Scientist: The site on this phosphopantetheine adenylyltransferase, from an unclassified Sphingobacteriales bacterium, mixes greasy helical side chains with charged and polar ones. A binder has to cover the hydrophobic surface without leaving polar groups stripped of water and short of partners.

The target sequence is: MTERIAVFPGSFDPITVGHIDLIERSLSIFDKVIVAIGINSQKQGYFPVDQRMKWLKELFGGNAQITVASYEGLTVDFCLQHNAKCIIRGVRNAADFDYERTIALLNTSMQSEVETILLPSAPQYSHISSTIVRELIRYKGNFSHLVPDCVTRDAT

The starting design, a 93-residue minibinder, is: SDDERRRLEERADRLLEVMRQFFAPLARDSAEEDAEAIRRILEIVDAGDVPAAKDEAAARADDRGDDRLWELIQIMLSILEQVIERERRARRR

Computed backbone of the complex, before any changes:
Amino acid sequence: MTERIAVFPGSFDPITVGHIDLIERSLSIFDKVIVAIGINSQKQGYFPVDQRMKWLKELFGGNAQITVASYEGLTVDFCLQHNAKCIIRGVRNAADFDYERTIALLNTSMQSEVETILLPSAPQYSHISSTIVRELIRYKGNFSHLVPDCVTRDAT
Amino acid sequence: SDDERRRLEERADRLLEVMRQFFAPLARDSAEEDAEAIRRILEIVDAGDVPAAKDEAAARADDRGDDRLWELIQIMLSILEQVIERERRARRR
Repeated sequence: MTERIAVFPGSFDPITVGHIDLIERSLSIFDKVIVAIGINSQKQGYFPVDQRMKWLKELFGGNAQITVASYEGLTVDFCLQHNAKCIIRGVRNAADFDYERTIALLNTSMQSEVETILLPSAPQYSHISSTIVRELIRYKGNFSHLVPDCVTRDAT
Repeated sequence: SDDERRRLEERADRLLEVMRQFFAPLARDSAEEDAEAIRRILEIVDAGDVPAAKDEAAARADDRGDDRLWELIQIMLSILEQVIERERRARRR
């Protein structure tokens, strides 16, 4: 049987405990997961890409089933370059589903060999987003329960 | 090759059709100011000027701040531009 590899793309700006839950659950489905920061918008992230990569490597560098990467260009082409036939995304609510379904349809229209799998967020994480974390950081609120310790350490 | 070039052209055409199917209900279901902007962007795309459509969408995204709708539109236009650029490179081979 061929090794099952998936790409979990995202901005991870910053990575949250919700992302970690989804990434870890995806390893029950796939043999390997590539956690990848896509660099294809001209919009500056809140955190530098190098910082976001450092957090991902700190969290996942000890897990042989997880590769951390960054890429430019189309996610489907990155998938094919790495022999990954699946994209994984999480959905917290109906709005996320509509958004992710649209992107999945575009990706399939560009490369039919790459499928998208949508994992529902666990109920306890469904209110957590990088956007909320960034707002709390901006207004000096408590965000430490929403992110891994390395993000709390470096963002405060 | 001619087969590779044909596949790339078909990929761009399919992507354009999916985007048109997405833009029409977005315009219908949005507040009038957003609906007007979405229709203008579609006209620019139909005229073949995806870079101009991206510039228009980026300006709207900046005005709207953290708006999921305009973020999605920007991503779609960026994907379309990349597909068209690959088709253009394939024609030069």

What do we have to go on?

Colleague: Every structure and every verdict on binding here comes from computation, with nothing measured. The starting design has no reliable modelled position on the target. It serves as the reference, and a variant takes over that role only by improving on it.

Scientist: What does M76W, in the binder's fourth helix, do?

Colleague: Predicted affinity decreases. A flexible methionine gives way to a large, rigid indole that may be harder to accommodate, but neither design docks convincingly, so that is only an inference. M76 stays.

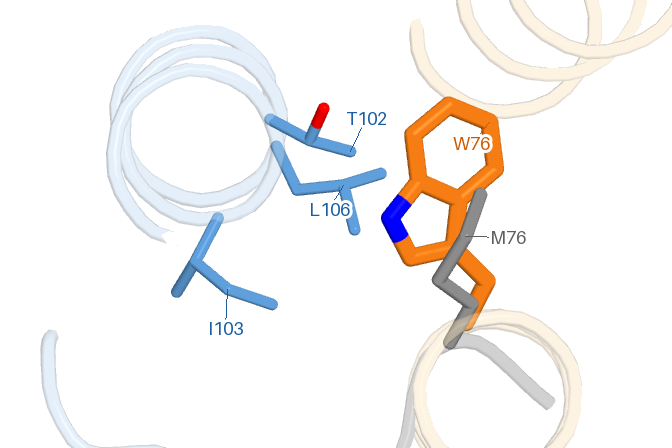
M76W beside target T102, I103 and L106, with the old side chain in gray, the new one in orange and target residues in blue. Dashes in these pictures mark polar contacts in a single prediction; the text goes by what most predictions agree on, which may be fewer bonds.

Scientist: And V18I, in the first helix?

Colleague: Predicted affinity is about the same. Isoleucine adds one carbon while keeping valine's branched, hydrophobic character. The binder's placement remains uncertain, and the reference keeps V18.

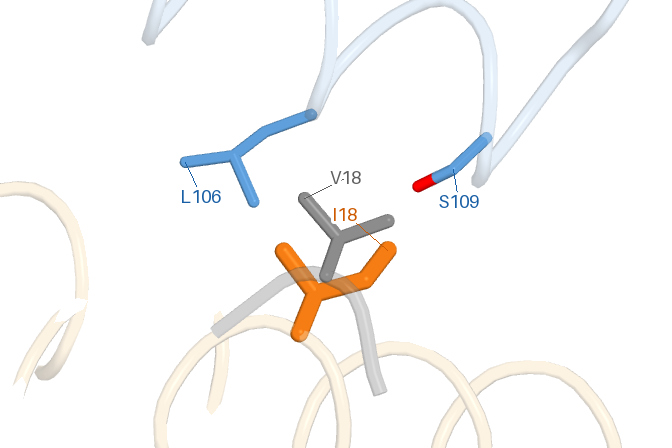
V18I with target L106 and S109.

Scientist: How does I79F fare, in the fourth helix?

Colleague: It decreases predicted affinity and is dropped. A flat aromatic ring needs a differently shaped space from isoleucine, although without a dependable pose I cannot point to a clash.

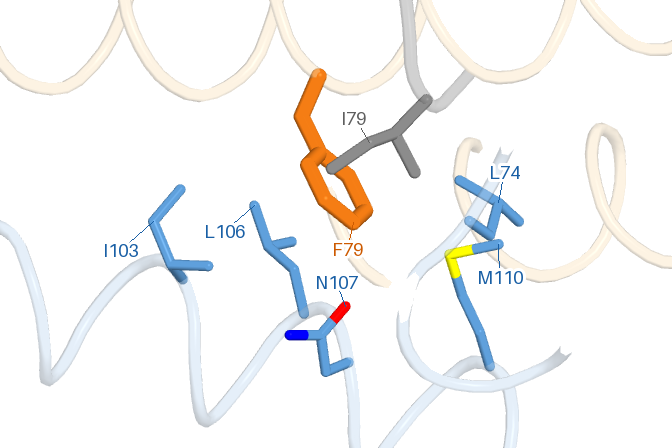
I79F among target L74, I103, L106, N107 and M110.

Scientist: What about Q82R, a turn further along?

Colleague: Predicted affinity decreases here too. A neutral amide becomes a longer, positively charged side chain. Either length or charge could be unwelcome, but the contacts are unresolved in both designs.

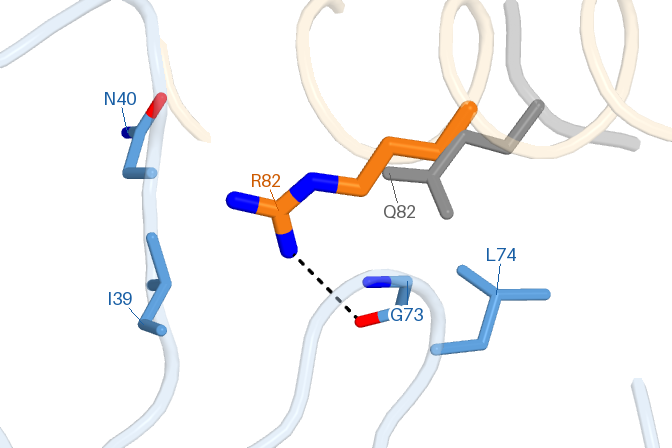
Q82R with target I39, N40, G73 and L74.

Scientist: What happens with S78G, in the same helix?

Colleague: There is little change in predicted affinity. Glycine removes the hydroxyl-bearing side chain and generally makes a helix less stable, yet no cost shows. The docking is still unsettled, and S78 is retained.

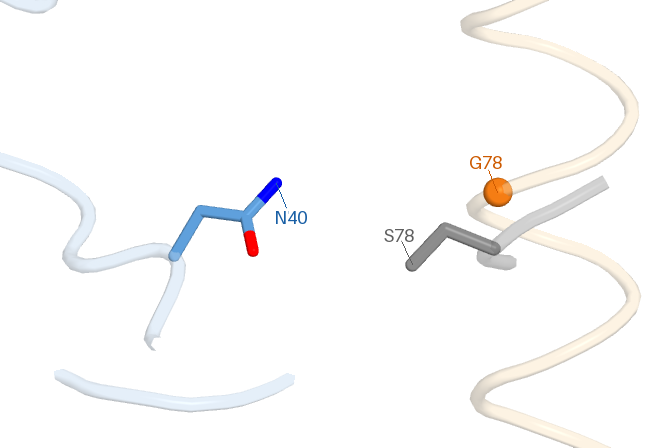
S78G with target N40.

Scientist: Back at binder position 79, what does I79L give?

Colleague: A decrease in predicted affinity. Leucine matches isoleucine in size and is similarly hydrophobic, but branches one carbon further out. Together with phenylalanine, it suggests that shape matters here, though no trustworthy pose backs that up.

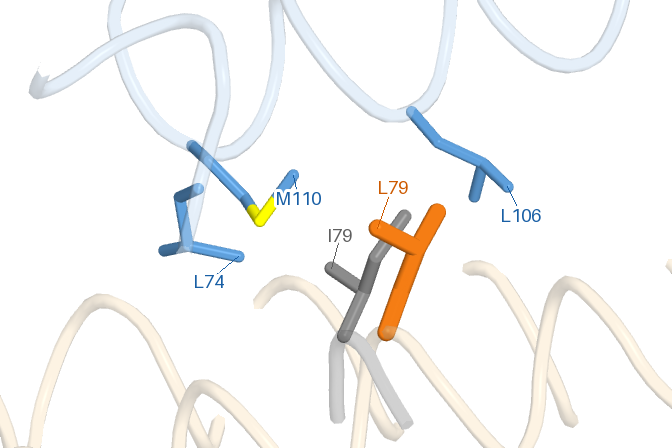
I79L with target L74, L106 and M110.

Scientist: And a charged side chain there, I79R?

Colleague: Again predicted affinity decreases, with no clear binding arrangement. An aromatic ring, an isomer and a cation all fall short of isoleucine, which may fit the interface or the binder's own fold better. I79 stays.

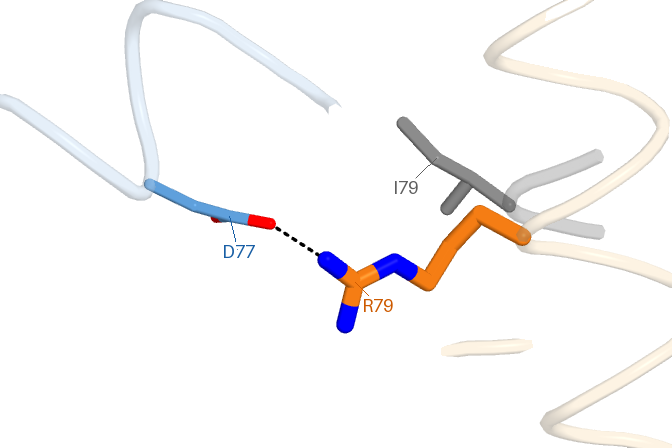
I79R with target D77, the old binder overlaid on the new pose.

Scientist: What comes of R11W, in the first helix?

Colleague: The variant's predicted affinity decreases. Tryptophan offers a broad hydrophobic face but gives up arginine's charge and flexibility. Those losses may matter, though neither model is firm enough to identify a target partner.

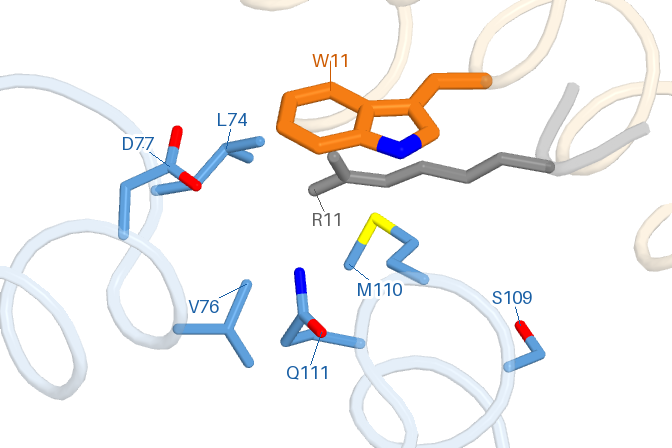
R11W with target L74, V76, D77, S109, M110 and Q111.

Scientist: How about E71Y, in the fourth helix?

Colleague: That replacement decreases predicted affinity. It exchanges a carboxylate for a neutral aromatic ring, and with both placements in doubt, contacts cannot explain the result.

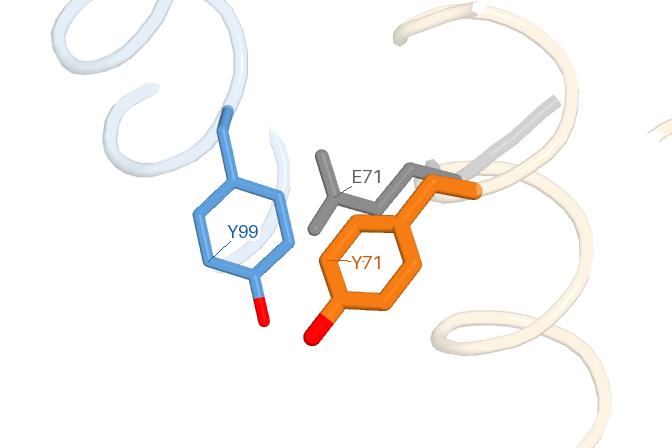
E71Y with target Y99, the old binder overlaid on the new pose.

Scientist: What does M19W do in the first helix?

Colleague: Predicted affinity holds roughly level. The exchange that is costly at binder position 76 seems tolerated here, but it yields no settled pose and is not kept.

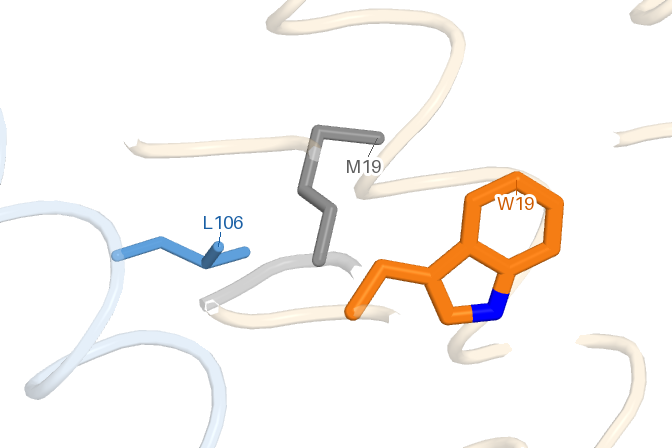
M19W with target L106.

Scientist: And Q82E, back in the fourth helix?

Colleague: It leaves predicted affinity essentially unchanged. Glutamate is close to glutamine in shape, so this position may tolerate a negative charge more readily than arginine's length or positive charge. The pose remains uncertain, and the starting design is still the reference.

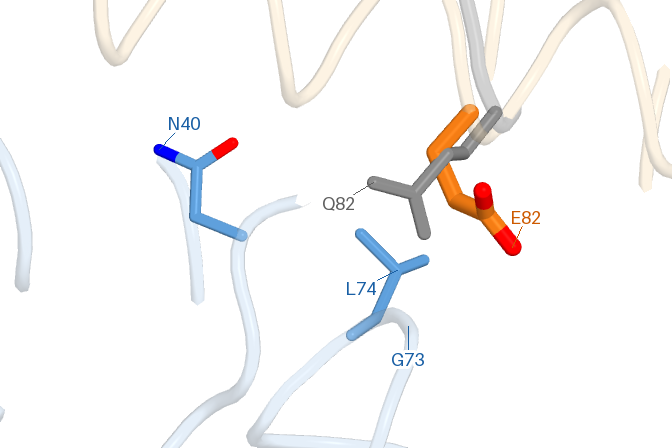
Q82E with target N40, G73 and L74.

Scientist: What about I75N, also in the fourth helix?

Colleague: Predicted affinity increases, and this variant becomes the reference. The binder now has a credible pose, in which N75 hydrogen-bonds to target Y99 and rests against target I103. Isoleucine's side chain cannot form such a bond. Because hydrogen bonds are directional, the small amide may help define one orientation while still touching hydrophobic surface. That is an inference, since I75 has no reliable contacts for comparison.

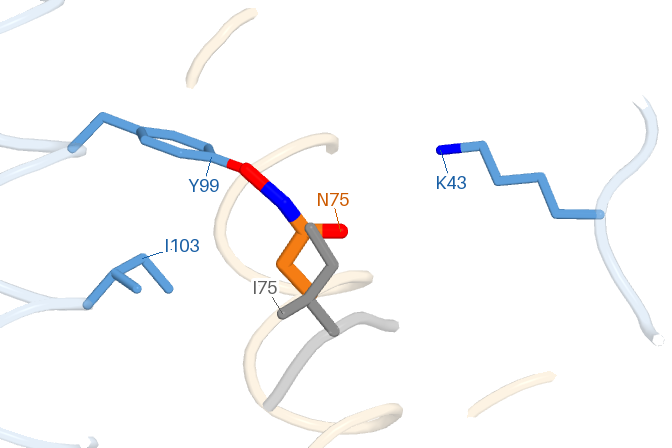
I75N with target K43, Y99 and I103.

Scientist: With N75 in place, what does F22Q do in the first helix?

Colleague: It brings a large increase in predicted affinity. F22 lies against target T102, L105 and L106, whereas Q22 touches only T102. Other binder residues gain contacts, however: R14 with target S109, V18 with target L105, and M19 with target L106. Plausibly the bulky ring holds the rest of the helix away, while the slimmer, polar glutamine suits the threonine and lets its neighbours settle. A residue can give up contacts while the interface as a whole benefits. The reference now carries I75N and F22Q.

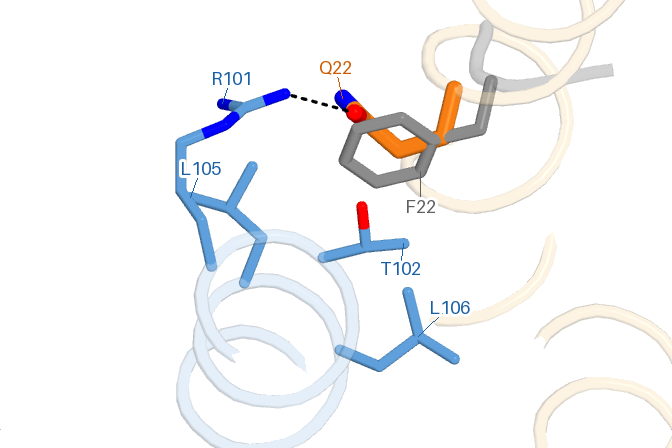
F22Q with target R101, T102, L105 and L106.

Scientist: How does W70F, in the fourth helix, compare with that?

Colleague: Predicted affinity decreases sharply. Neither ring makes a lasting contact with the target, yet binder R14 loses its contact with target S109, and binder M19 parts from target L106. The effect looks indirect: tryptophan may support the arrangement of the binder's helices in a way the smaller phenylalanine cannot. W70 stays.

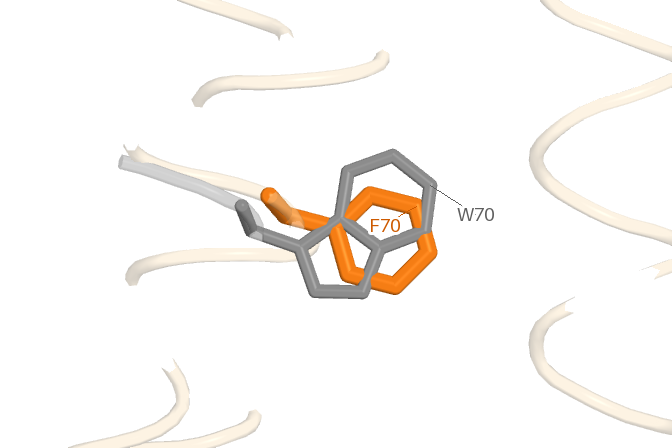
W70F, with no target residue near enough to be drawn.

Scientist: And I84V, further along that helix?

Colleague: Predicted affinity hardly moves. Neither side chain consistently reaches the target, and trimming one carbon appears harmless here. The reference keeps I84.

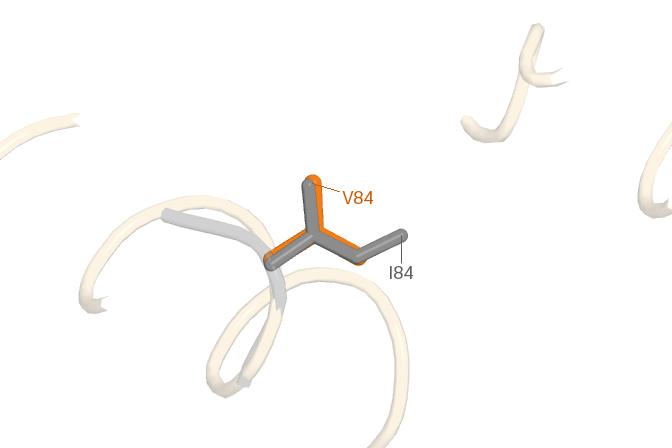
I84V, with no target residue within drawing distance.

Scientist: What is the effect of R11M, in the first helix?

Colleague: Predicted affinity decreases, so R11 is retained. The arginine forms a salt bridge with target D77 and also leans against target M110. Methionine preserves the M110 contact but has no charge to pair with the aspartate. Losing that pairing is the likely cost, which would also fit the decrease with uncharged tryptophan.

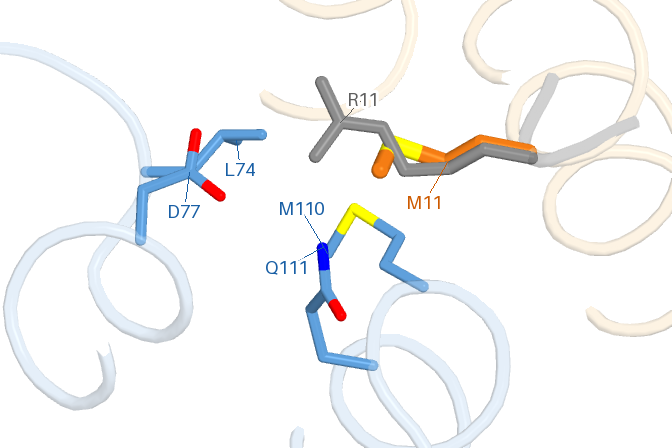
R11M with target L74, D77, M110 and Q111.

Scientist: Which design is best overall?

Colleague: The one with I75N and F22Q. Its predicted affinity increases greatly over the start, and its interface is modelled with confidence.

Its sequence is: SDDERRRLEERADRLLEVMRQQFAPLARDSAEEDAEAIRRILEIVDAGDVPAAKDEAAARADDRGDDRLWELIQNMLSILEQVIERERRARRR

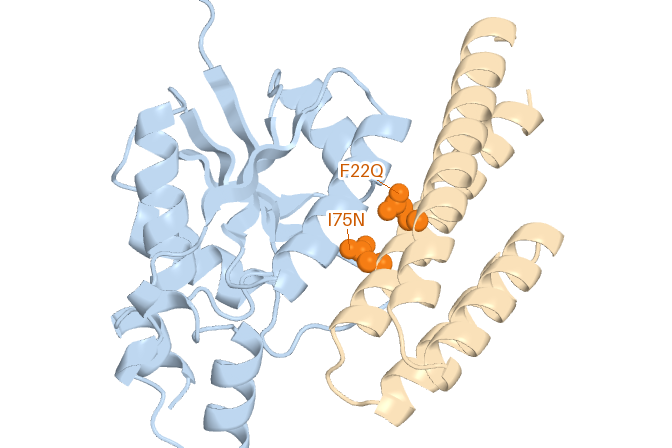
The whole final complex, with the target in pale blue, the binder in pale orange and the side chains from I75N and F22Q as orange spheres.

Scientist: So what does this target want from a binder?

Colleague: The predictions favor hydrophobic side chains on two helices, with polar groups at particular points. From the binder's first helix, L15, V18 and M19 together cover target L105, L106, S109 and M110. From the fourth, L72, M76, I79 and V83 cover target L74, Y99, T102, I103, L106 and M110. Alongside them, amides are preferred to the original hydrophobes at binder position 75, for a hydrogen bond to target Y99, and at position 22, beside target T102.

Around that patch, binder R11 and R86 pair with target D77, and binder R68 with target D96, though it also sits near the like charge of target R92. Binder K54 and E81 hydrogen-bond to target Q42, and binder R14 to the backbone of target S109. Of these charged positions, only 11 is probed by replacement, and there the positive charge is favored.

The predictions also favor keeping isoleucine at binder position 79 and tryptophan at 70, even though the latter has no steady hold on the target. They argue against large aromatic rings at binder positions 11, 22, 71, 76 and 79, and against arginine at 82. Hydrophobic side chains that fit, next to well-placed polar partners, are expected to serve better here than extra bulk.